How does a binder grip a surface that offers mostly small or greasy side chains, with a few charges around them? On FlbT, a flagellum biosynthesis protein from Rhodospirillales, the site joins helices and loops, so a partner has to fit nonpolar shapes while accommodating the polar groups beside them.

The target sequence: MPLKITLAPEEKIIVNGAVLANAGHPATLTVLNQAQILRGKDILTEAEATSPATRIYFVLQCLYLFPDRAEDYRRAAEGFLADYAAAAPSGTAIVATIVEQLTAGHIYQALRAARKLLAHEKEILAHVSDPA

The starting design, a 69-residue minibinder: MDIFESEVNGKKIILKFPDFKGSKNKEKYEKWNRNLYRLYVLENEDFTEEEKKEILKRMEEFFKELRKR

Modelled complex:
């Protein structure tokens, strides 16, 4: 099924590793075949990966975008996921979903499931201030 | 290996921190470790919210002492 993407002016997406920016008017694109796509709102920078869940998301993002290096990213993700489940038992079901998707080879679905882990962690950590 | 131990109202918590001697990424790893151990404390059902706040306060002082090394 074709995927339709509406880009606002200056909105960025990553398509198969290439960063595209809409330089003009709002546009709707139809993706006609398989491509690795991340929208700007879904992109996490390395500098933003300062917590267990953001580190997991960043590594899964790298696994999705750079399949040539999949072995290193997969191993890192598995370790970080285990660490998260040990630290935050209330997130175990979310971790299990991510691991299931990784085991099935569904990297994009694993990345999408990790968004729930980001939200879960944010709720827990809202009870503390970051040191500045 | 650095070890944080605390006891509040007769309940103990023990957390172990890796030693990152000489690492160029020391600050990043310390931030990640701090957030991981915050999860351990905040998710611990044996402690009340007040007890968690006290443990987190003691843990921050422990991290400050580690940075002096």
């Amino acid at each position: 099924m074709p995927l339709k993407i509406t880009l606002a002016p200056e909105e960025k997406i990553i398509v198969n590793g290439a960063v595209l920016a809409n330089a003009g008017h709002p546009a709707t694109l139809t993706v006609l075949n398989q491509a690795q796509i991340l929208r700007g709102k879904d992109i996490l920078t390395e500098a933003e990966a300062t917590s267990p869940a953001t580190r997991i998301y960043f590594v899964l993002q790298c696994l999705y975008l750079f399949p040539d290096r999949a072995e290193d990213y997969r191993r890192a993700a598995e370790g970080f996921l285990a660490d998260y489940a040990a630290a935050a038992p209330s997130g175990t079901a979310i971790v299990a979903t991510i691991v299931e998707q990784l085991t099935a080879g569904h990297i994009y679905q694993a990345l999408r499931a990790a968004r729930k882990l980001l939200a879960h962690e944010k709720e827990i950590l809202a009870h503390v201030s970051d040191p500045a | 290996m650095d070890i944080f131990e605390s006891e509040v109202n007769g309940k103990k918590i023990i957390l172990k921190f890796p030693d990152f001697k000489g690492s160029k990424n020391k600050e990043k790893y310390e931030k990640w470790n701090r957030n991981l151990y915050r999860l351990y404390v905040l998710e611990n059902e044996d402690f009340t919210e007040e007890e968690k706040k006290e443990i987190l306060k003691r843990m921050e002082e422990f991290f400050k002492e580690l940075r002096k090394r």

All structures and binding effects described here come from computation, and none has been measured.

The binder initially meets the target through its first helix. At one end, binder K28 forms a salt bridge with target E46, and W32 lies against target S51, P52 and R55. In the middle, binder L39 sits among target P52, Y84, A87, A88, I124 and L125. At the other end, binder E43 reaches the target's A88–S90 loop. Each mutant changes the binder and is compared with the working design, the best one so far.

What happens with L42I+E43S, which moves a branch in one side chain and shortens its acidic neighbor?

Prediction: Computed binding goes down sharply. Binder L42 had rested against target I124 and L125, while E43 hydrogen-bonded to both the side chain and backbone of target S90. The mutant cannot be placed reliably on the target. Serine may be too short to reach S90, but either change could contribute.

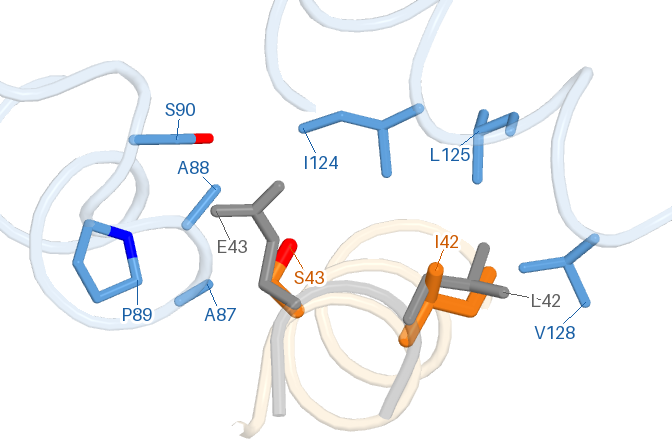
L42I+E43S near target S90, I124 and L125, with old side chains gray, new ones orange and target residues blue. The close-ups each come from a single predicted structure, whose polar contacts are dashed; only those that persist from model to model count as bonds in the text.

How does the first helix respond to the smaller residues of N35S+L36G?

Prediction: This mutant is far less likely to bind, by the model, and has no dependable bound position. Binder N35 had hydrogen-bonded to the backbone of target T50, and L36 covered target P52 and A87. Glycine removes that cover and tends to loosen helices, which may be part of the cost.

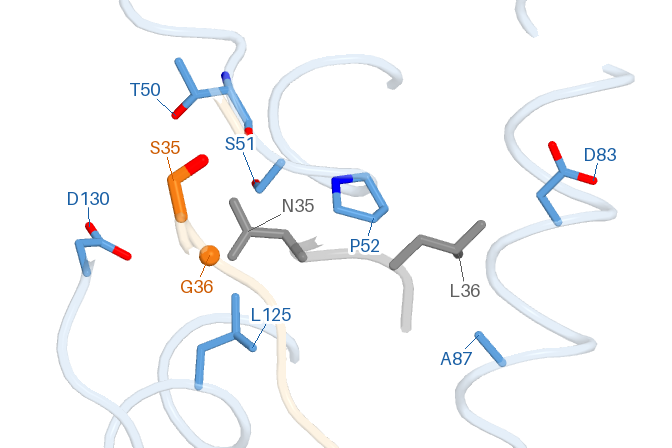
N35S+L36G overlaid on the earlier pose, near target T50, P52 and A87.

Does an aromatic ring suit position 36, as in L36F?

Prediction: The mutant is predicted to bind more weakly. Phenylalanine keeps target P52 and A87 and adds D83, but binder L39 loses target A87 and binder Y40 loses target A86. The ring may shift its neighbors, so an added contact need not be a gain.

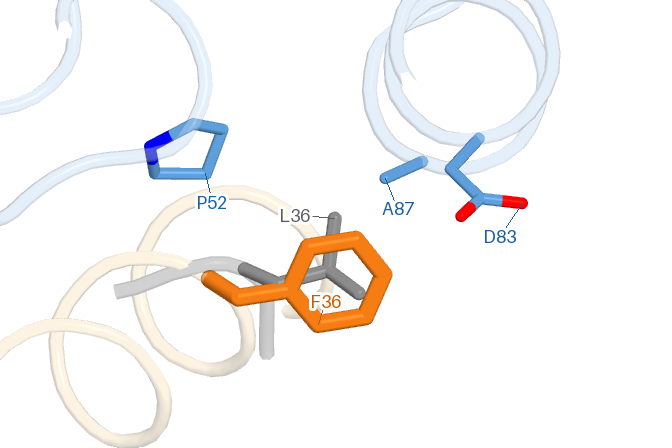
L36F with target P52, D83 and A87.

Can histidine stand in for glutamate in E43H?

Prediction: Computed binding falls steeply, and no trustworthy complex emerges. Since this is the only change, position 43 clearly matters to the model. Histidine can form hydrogen bonds, but its ring probably cannot reproduce the way a flexible, charged glutamate meets target S90.

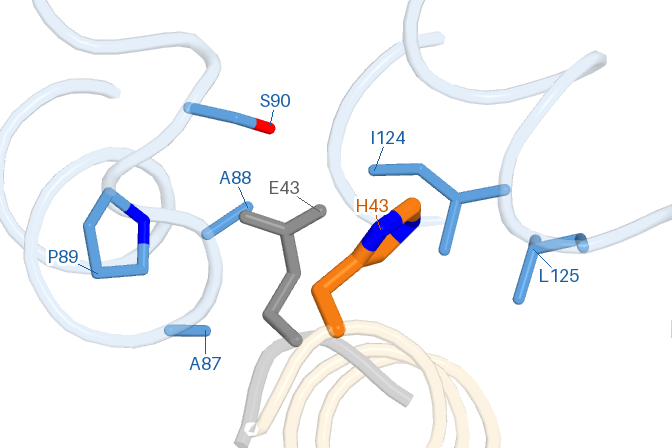
E43H overlaid on the earlier pose, near target A88, P89 and S90.

What does histidine do at position 35, in N35H?

Prediction: The mutant is less likely to bind, by the model. The new side chain touches target S51 and P52, giving up asparagine's hydrogen bond to T50 and its contact with L125. A rigid, polar ring may be poor compensation beside a nonpolar proline.

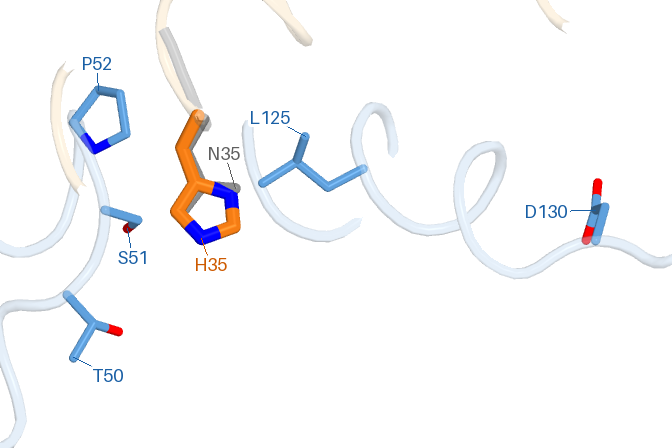
N35H with target T50, S51, P52 and L125.

Where does K31R+L39S lead, exchanging one base for another and a leucine for serine?

Prediction: Much weaker binding is predicted, with no settled placement on the target. Binder K31 had touched only target T50, whereas L39 filled the nonpolar center of the site. A small hydroxyl side chain would leave that center poorly covered, making L39S the likelier cause, though neither change is tested alone.

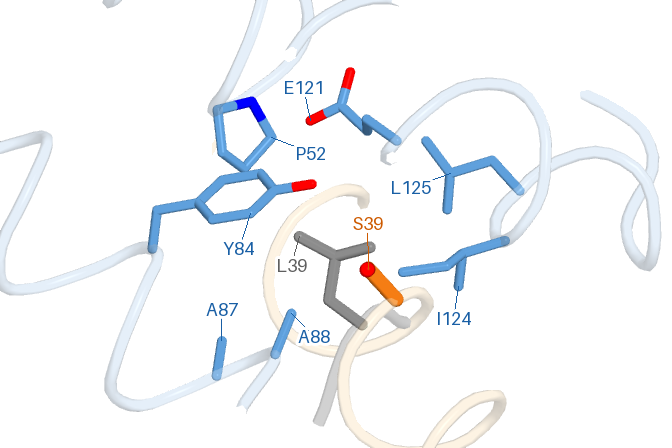
L39S overlaid on the earlier pose, among target P52, Y84, I124 and L125.

What follows from N35L+E49N, with one change in each of the first two helices?

Prediction: Computed binding goes up, and this becomes the working design. Binder L35 trades the hydrogen bond to target T50 for a position against S51 and P52. Binder L39 gains target E121 and loses A87, Y40 loses target A86, and position 49 makes no lasting contact before or after. Histidine at 35 touched the same residues, so leucine's nonpolar, helix-friendly character may be the difference, although E49N could also contribute.

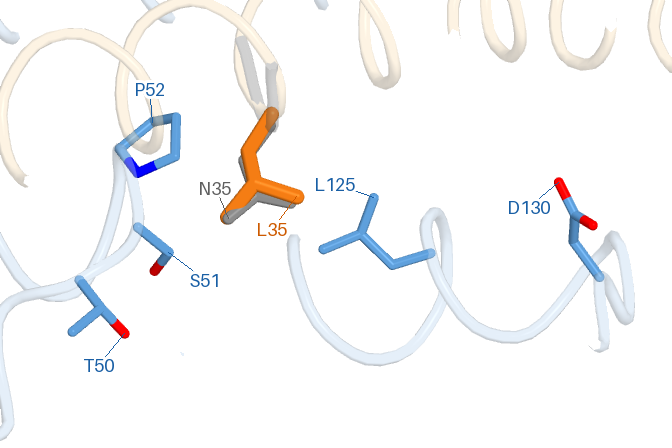
N35L with target T50, S51, P52 and L125.

How does one aromatic compare with another in W32Y?

Prediction: The mutant is predicted to bind more tightly and is carried forward. Tryptophan had been lying against target S51 and R55. Tyrosine contacts target P52, R55 and F80 and hydrogen-bonds to D83. Its ring and terminal hydroxyl seem suited to a nonpolar patch with an acid at its edge.

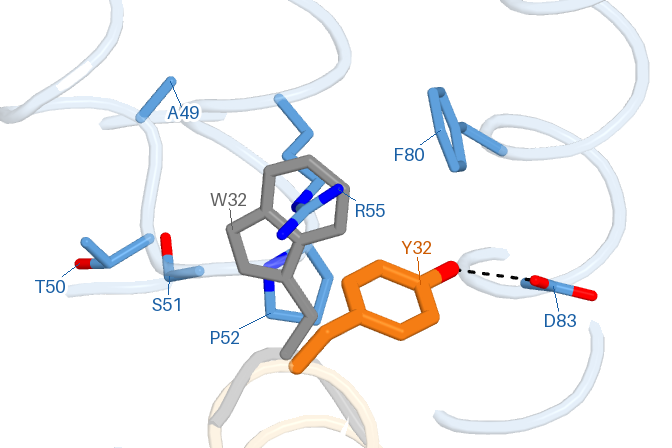
W32Y with target P52, R55, F80 and D83.

What if L42I+E43R puts a positive charge at position 43?

Prediction: By the model, binding becomes much less likely, and the mutant's position is uncertain. Binder L42 had been covering target I124, L125 and V128. Arginine donates hydrogen bonds where glutamate accepts them, so it probably mismatches the backbone NH of target S90. The share due to L42I is unknown.

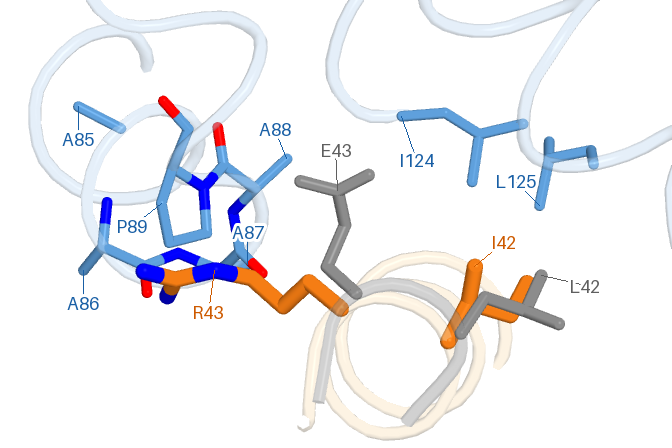
L42I+E43R overlaid on the earlier pose, near target A88, P89, I124 and L125.

What is the effect of N33Y, a larger side chain in the first helix?

Prediction: Computed binding goes up, so Y33 joins the working design. Neither residue at 33 has a persistent contact with the target. Neighboring binder Y32 now also rests against target D83, while binder L56 loses target V128. The benefit may be indirect, and the contacts do not settle its cause.

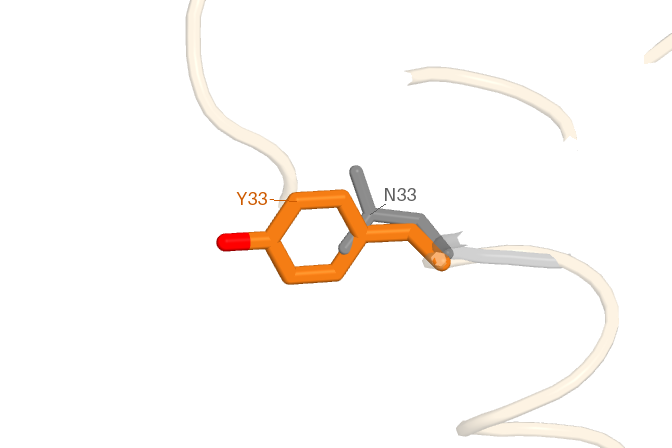
N33Y, with no target residue close enough to be drawn.

How does E43S fare by itself?

Prediction: Weaker binding is predicted. Serine retains only target A88, losing the hydrogen bonds to S90 and the contacts with P89 and I124. This suggests that being polar is not enough at binder position 43, and that the side chain also needs glutamate's reach.

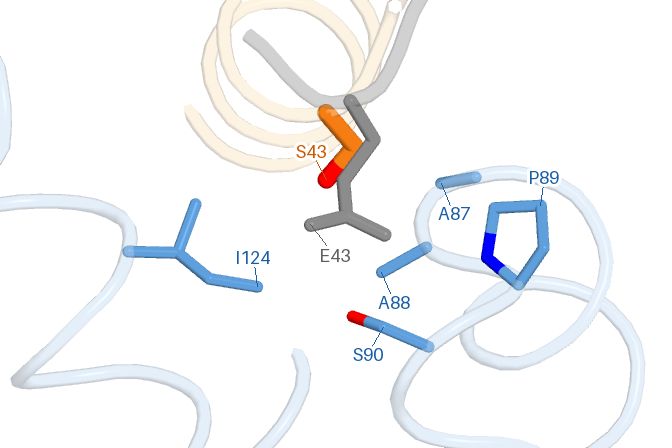
E43S with target A88, P89, S90 and I124.

With L35 and Y33 in place, what does Y32W do?

Prediction: Computed binding drops a long way. Tryptophan touches all of tyrosine's target partners and adds S51, but the hydrogen bond to D83 disappears. Binder K28 also loses its contact and backbone hydrogen bond with target R55. The larger ring apparently fits this patch less well despite its spread.

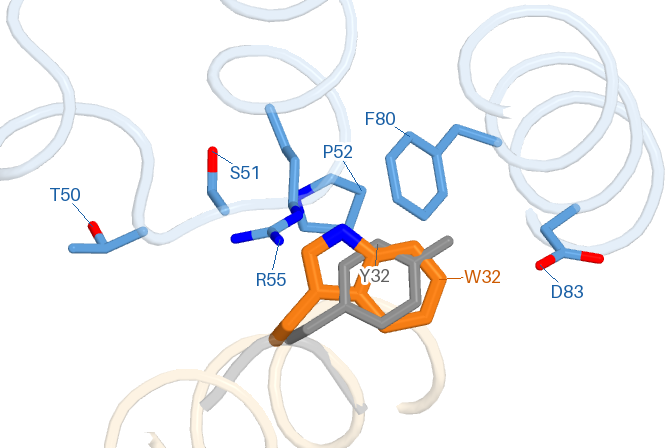
Y32W with target S51, P52, R55, F80 and D83.

What comes of reversing a charge and removing a hydroxyl in K31E+Y37F?

Prediction: The pair is predicted to bind more tightly, and both changes enter the working design. Binder K31 had leaned on target T50, which E31 only grazes. Position 37 stays off the target in both forms. These contacts do not explain the gain, and neither change can be credited alone.

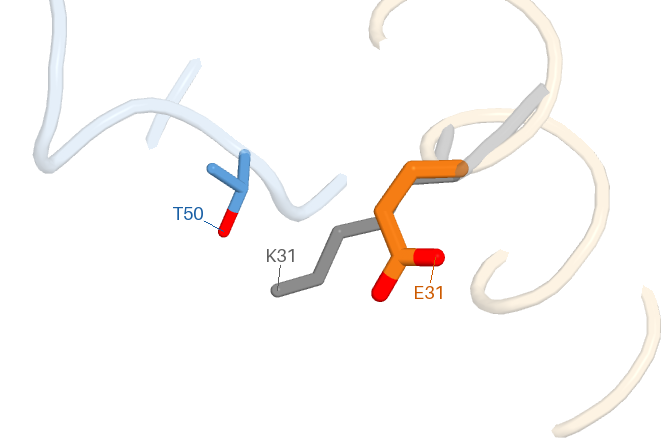
K31E beside target T50.

How does the binder take L36W+K53L, a bulky ring in the first helix and a leucine in the second?

Prediction: It is far less likely to bind, by the model, and no reliable arrangement is found. Binder L36 had fitted against target P52, D83 and A87, while K53 only brushed target V128. Crowding by tryptophan would agree with the L36F result, though K53L may play a part.

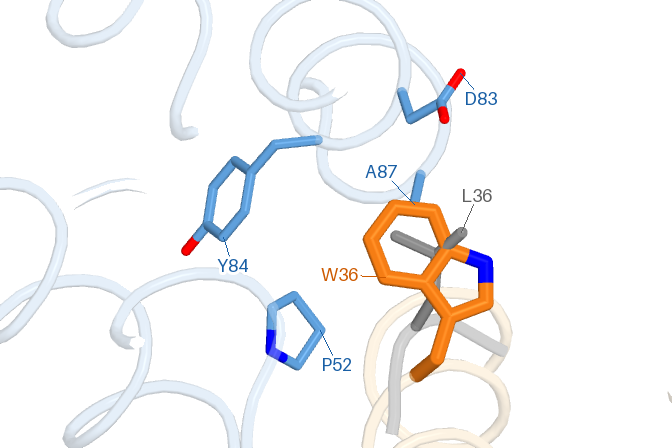
L36W with target P52, D83, Y84 and A87.

What about R38E+E43P, a charge reversal paired with a proline?

Prediction: Computed binding goes down heavily, leaving the complex ill-defined. Binder R38 had been in contact with target L125. Proline at 43 cannot supply glutamate's hydrogen bonds to target S90 and may distort the helix, but its effect cannot be separated from that of the new acid at 38.

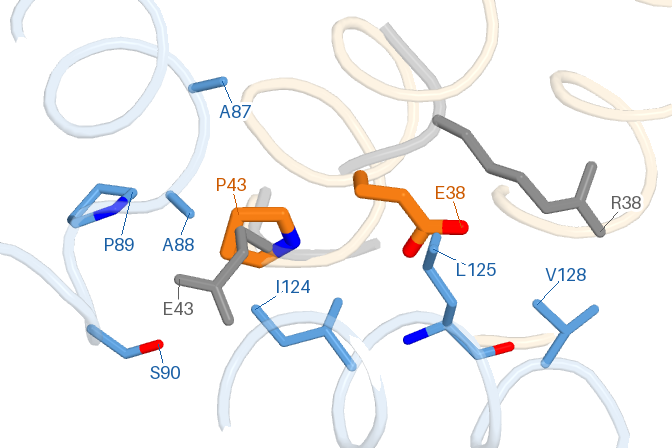
R38E+E43P overlaid on the earlier pose, near target S90, L125 and V128.

How do the close chemical substitutions in Y29F+N49D play out?

Prediction: The mutant is predicted to bind much more weakly. Binder position 29 loses a marginal contact with target R55, and D49 makes a faint one with target H127. Such small differences do not account for so large a drop.

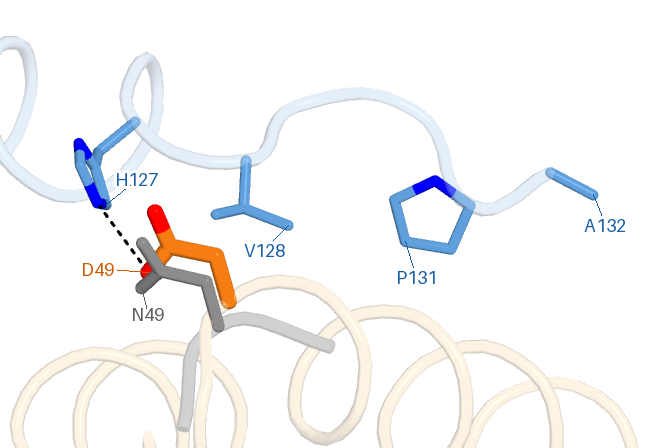
N49D near target H127, V128, P131 and A132.

What happens when L42Y+E43N places a ring beside an amide?

Prediction: Binding is much less likely, by the model, which gives no convincing placement. Tyrosine may be too bulky for leucine's spot against target I124, L125 and V128. Asparagine is shorter than glutamate and uncharged, so it may miss target S90. Either could be responsible.

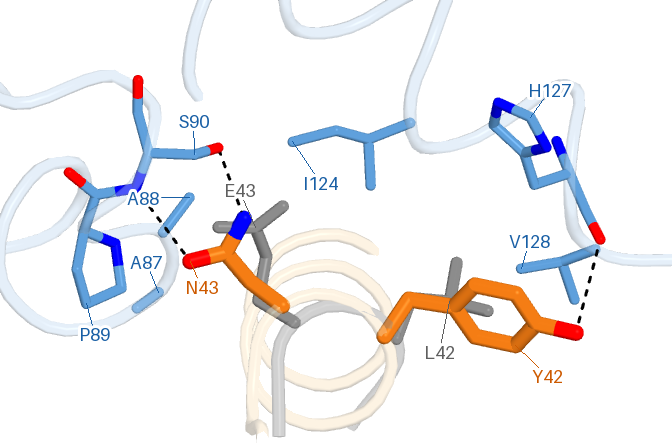
L42Y+E43N with target P89, S90, I124 and V128.

How do two aromatics work together in K28Y+Y32W?

Prediction: Computed binding goes down. Binder Y28 gives up the salt bridge to target E46 for contact with R55 and F80 and a backbone hydrogen bond to R55. Binder W32 adds target I56 and this time does hydrogen-bond to D83, so that bond alone does not secure the predicted advantage of tyrosine. Farther along, binder R38 loses target L125 and E43 loses target P89, suggesting that gains at one end unsettle the other.

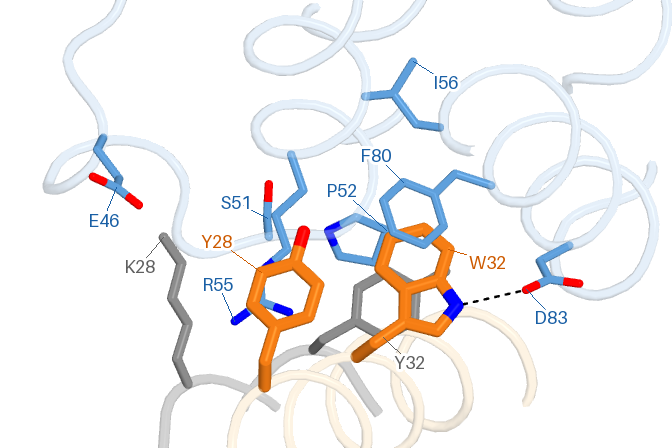
K28Y+Y32W with target E46, R55, I56, F80 and D83.

What does removing the charge at position 38 do, in R38Q?

Prediction: Computed binding stays about level, and the working design keeps arginine. Glutamine touches target V128 in place of L125. Binder L42 gains target H127 and P131, and binder N49 gains target A132, with no net benefit. A positive charge appears dispensable here.

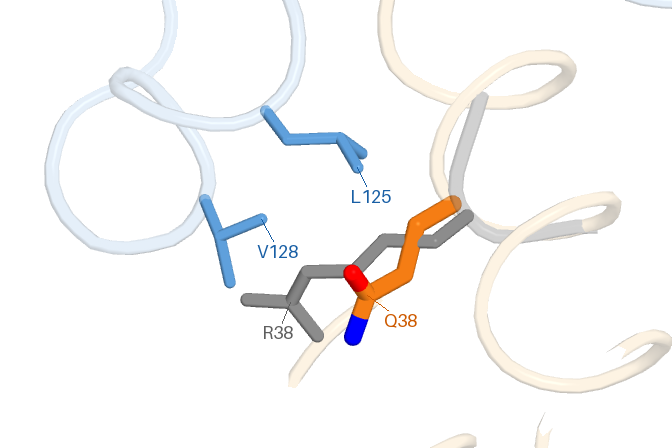
R38Q with target L125 and V128.

The best design overall carries K31E+W32Y+N33Y+N35L+Y37F+E49N. It is predicted to bind much more tightly than the starting design, and its interface is modelled with confidence.

The final sequence: MDIFESEVNGKKIILKFPDFKGSKNKEKYEEYYRLLFRLYVLENEDFTNEEKKEILKRMEEFFKELRKR

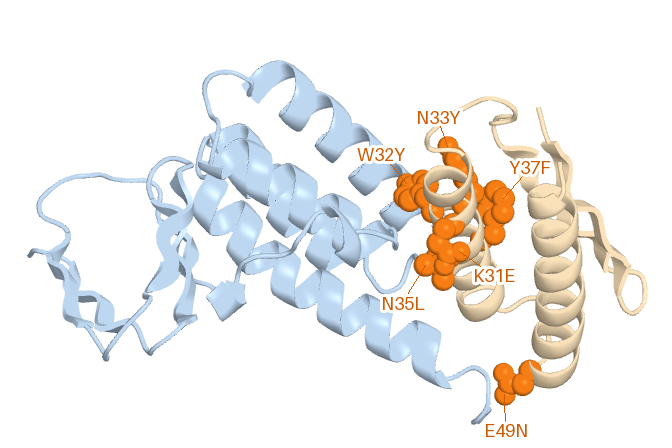
The whole final complex, with the target pale blue, the binder pale orange and side chains that differ from the start as orange spheres.

For this target, the predictions favor a helix with a leucine-rich middle and a hydrogen-bonding anchor toward each end. Binder L35 and L36 cover the area around target P52, L39 sits among target P52, Y84, I124 and L125, and L42 lies along target I124, L125 and V128. The evidence for L39 and L42 comes only from paired changes. One anchor is tyrosine at 32, with its ring against target P52, R55 and F80 and a hydrogen bond to D83. The other is glutamate at 43, reaching target S90, and every mutant that replaces it is predicted to bind more weakly.

Around this core, the favored design keeps binder K28 paired with target E46, while position 38 tolerates glutamine as well as arginine. Positions with little or no target contact, such as 33, can still affect computed binding. The predictions argue against tryptophan at 32, histidine at 35, aromatic bulk at 36, shrinking the central leucines, and giving up glutamate's length and charge at 43.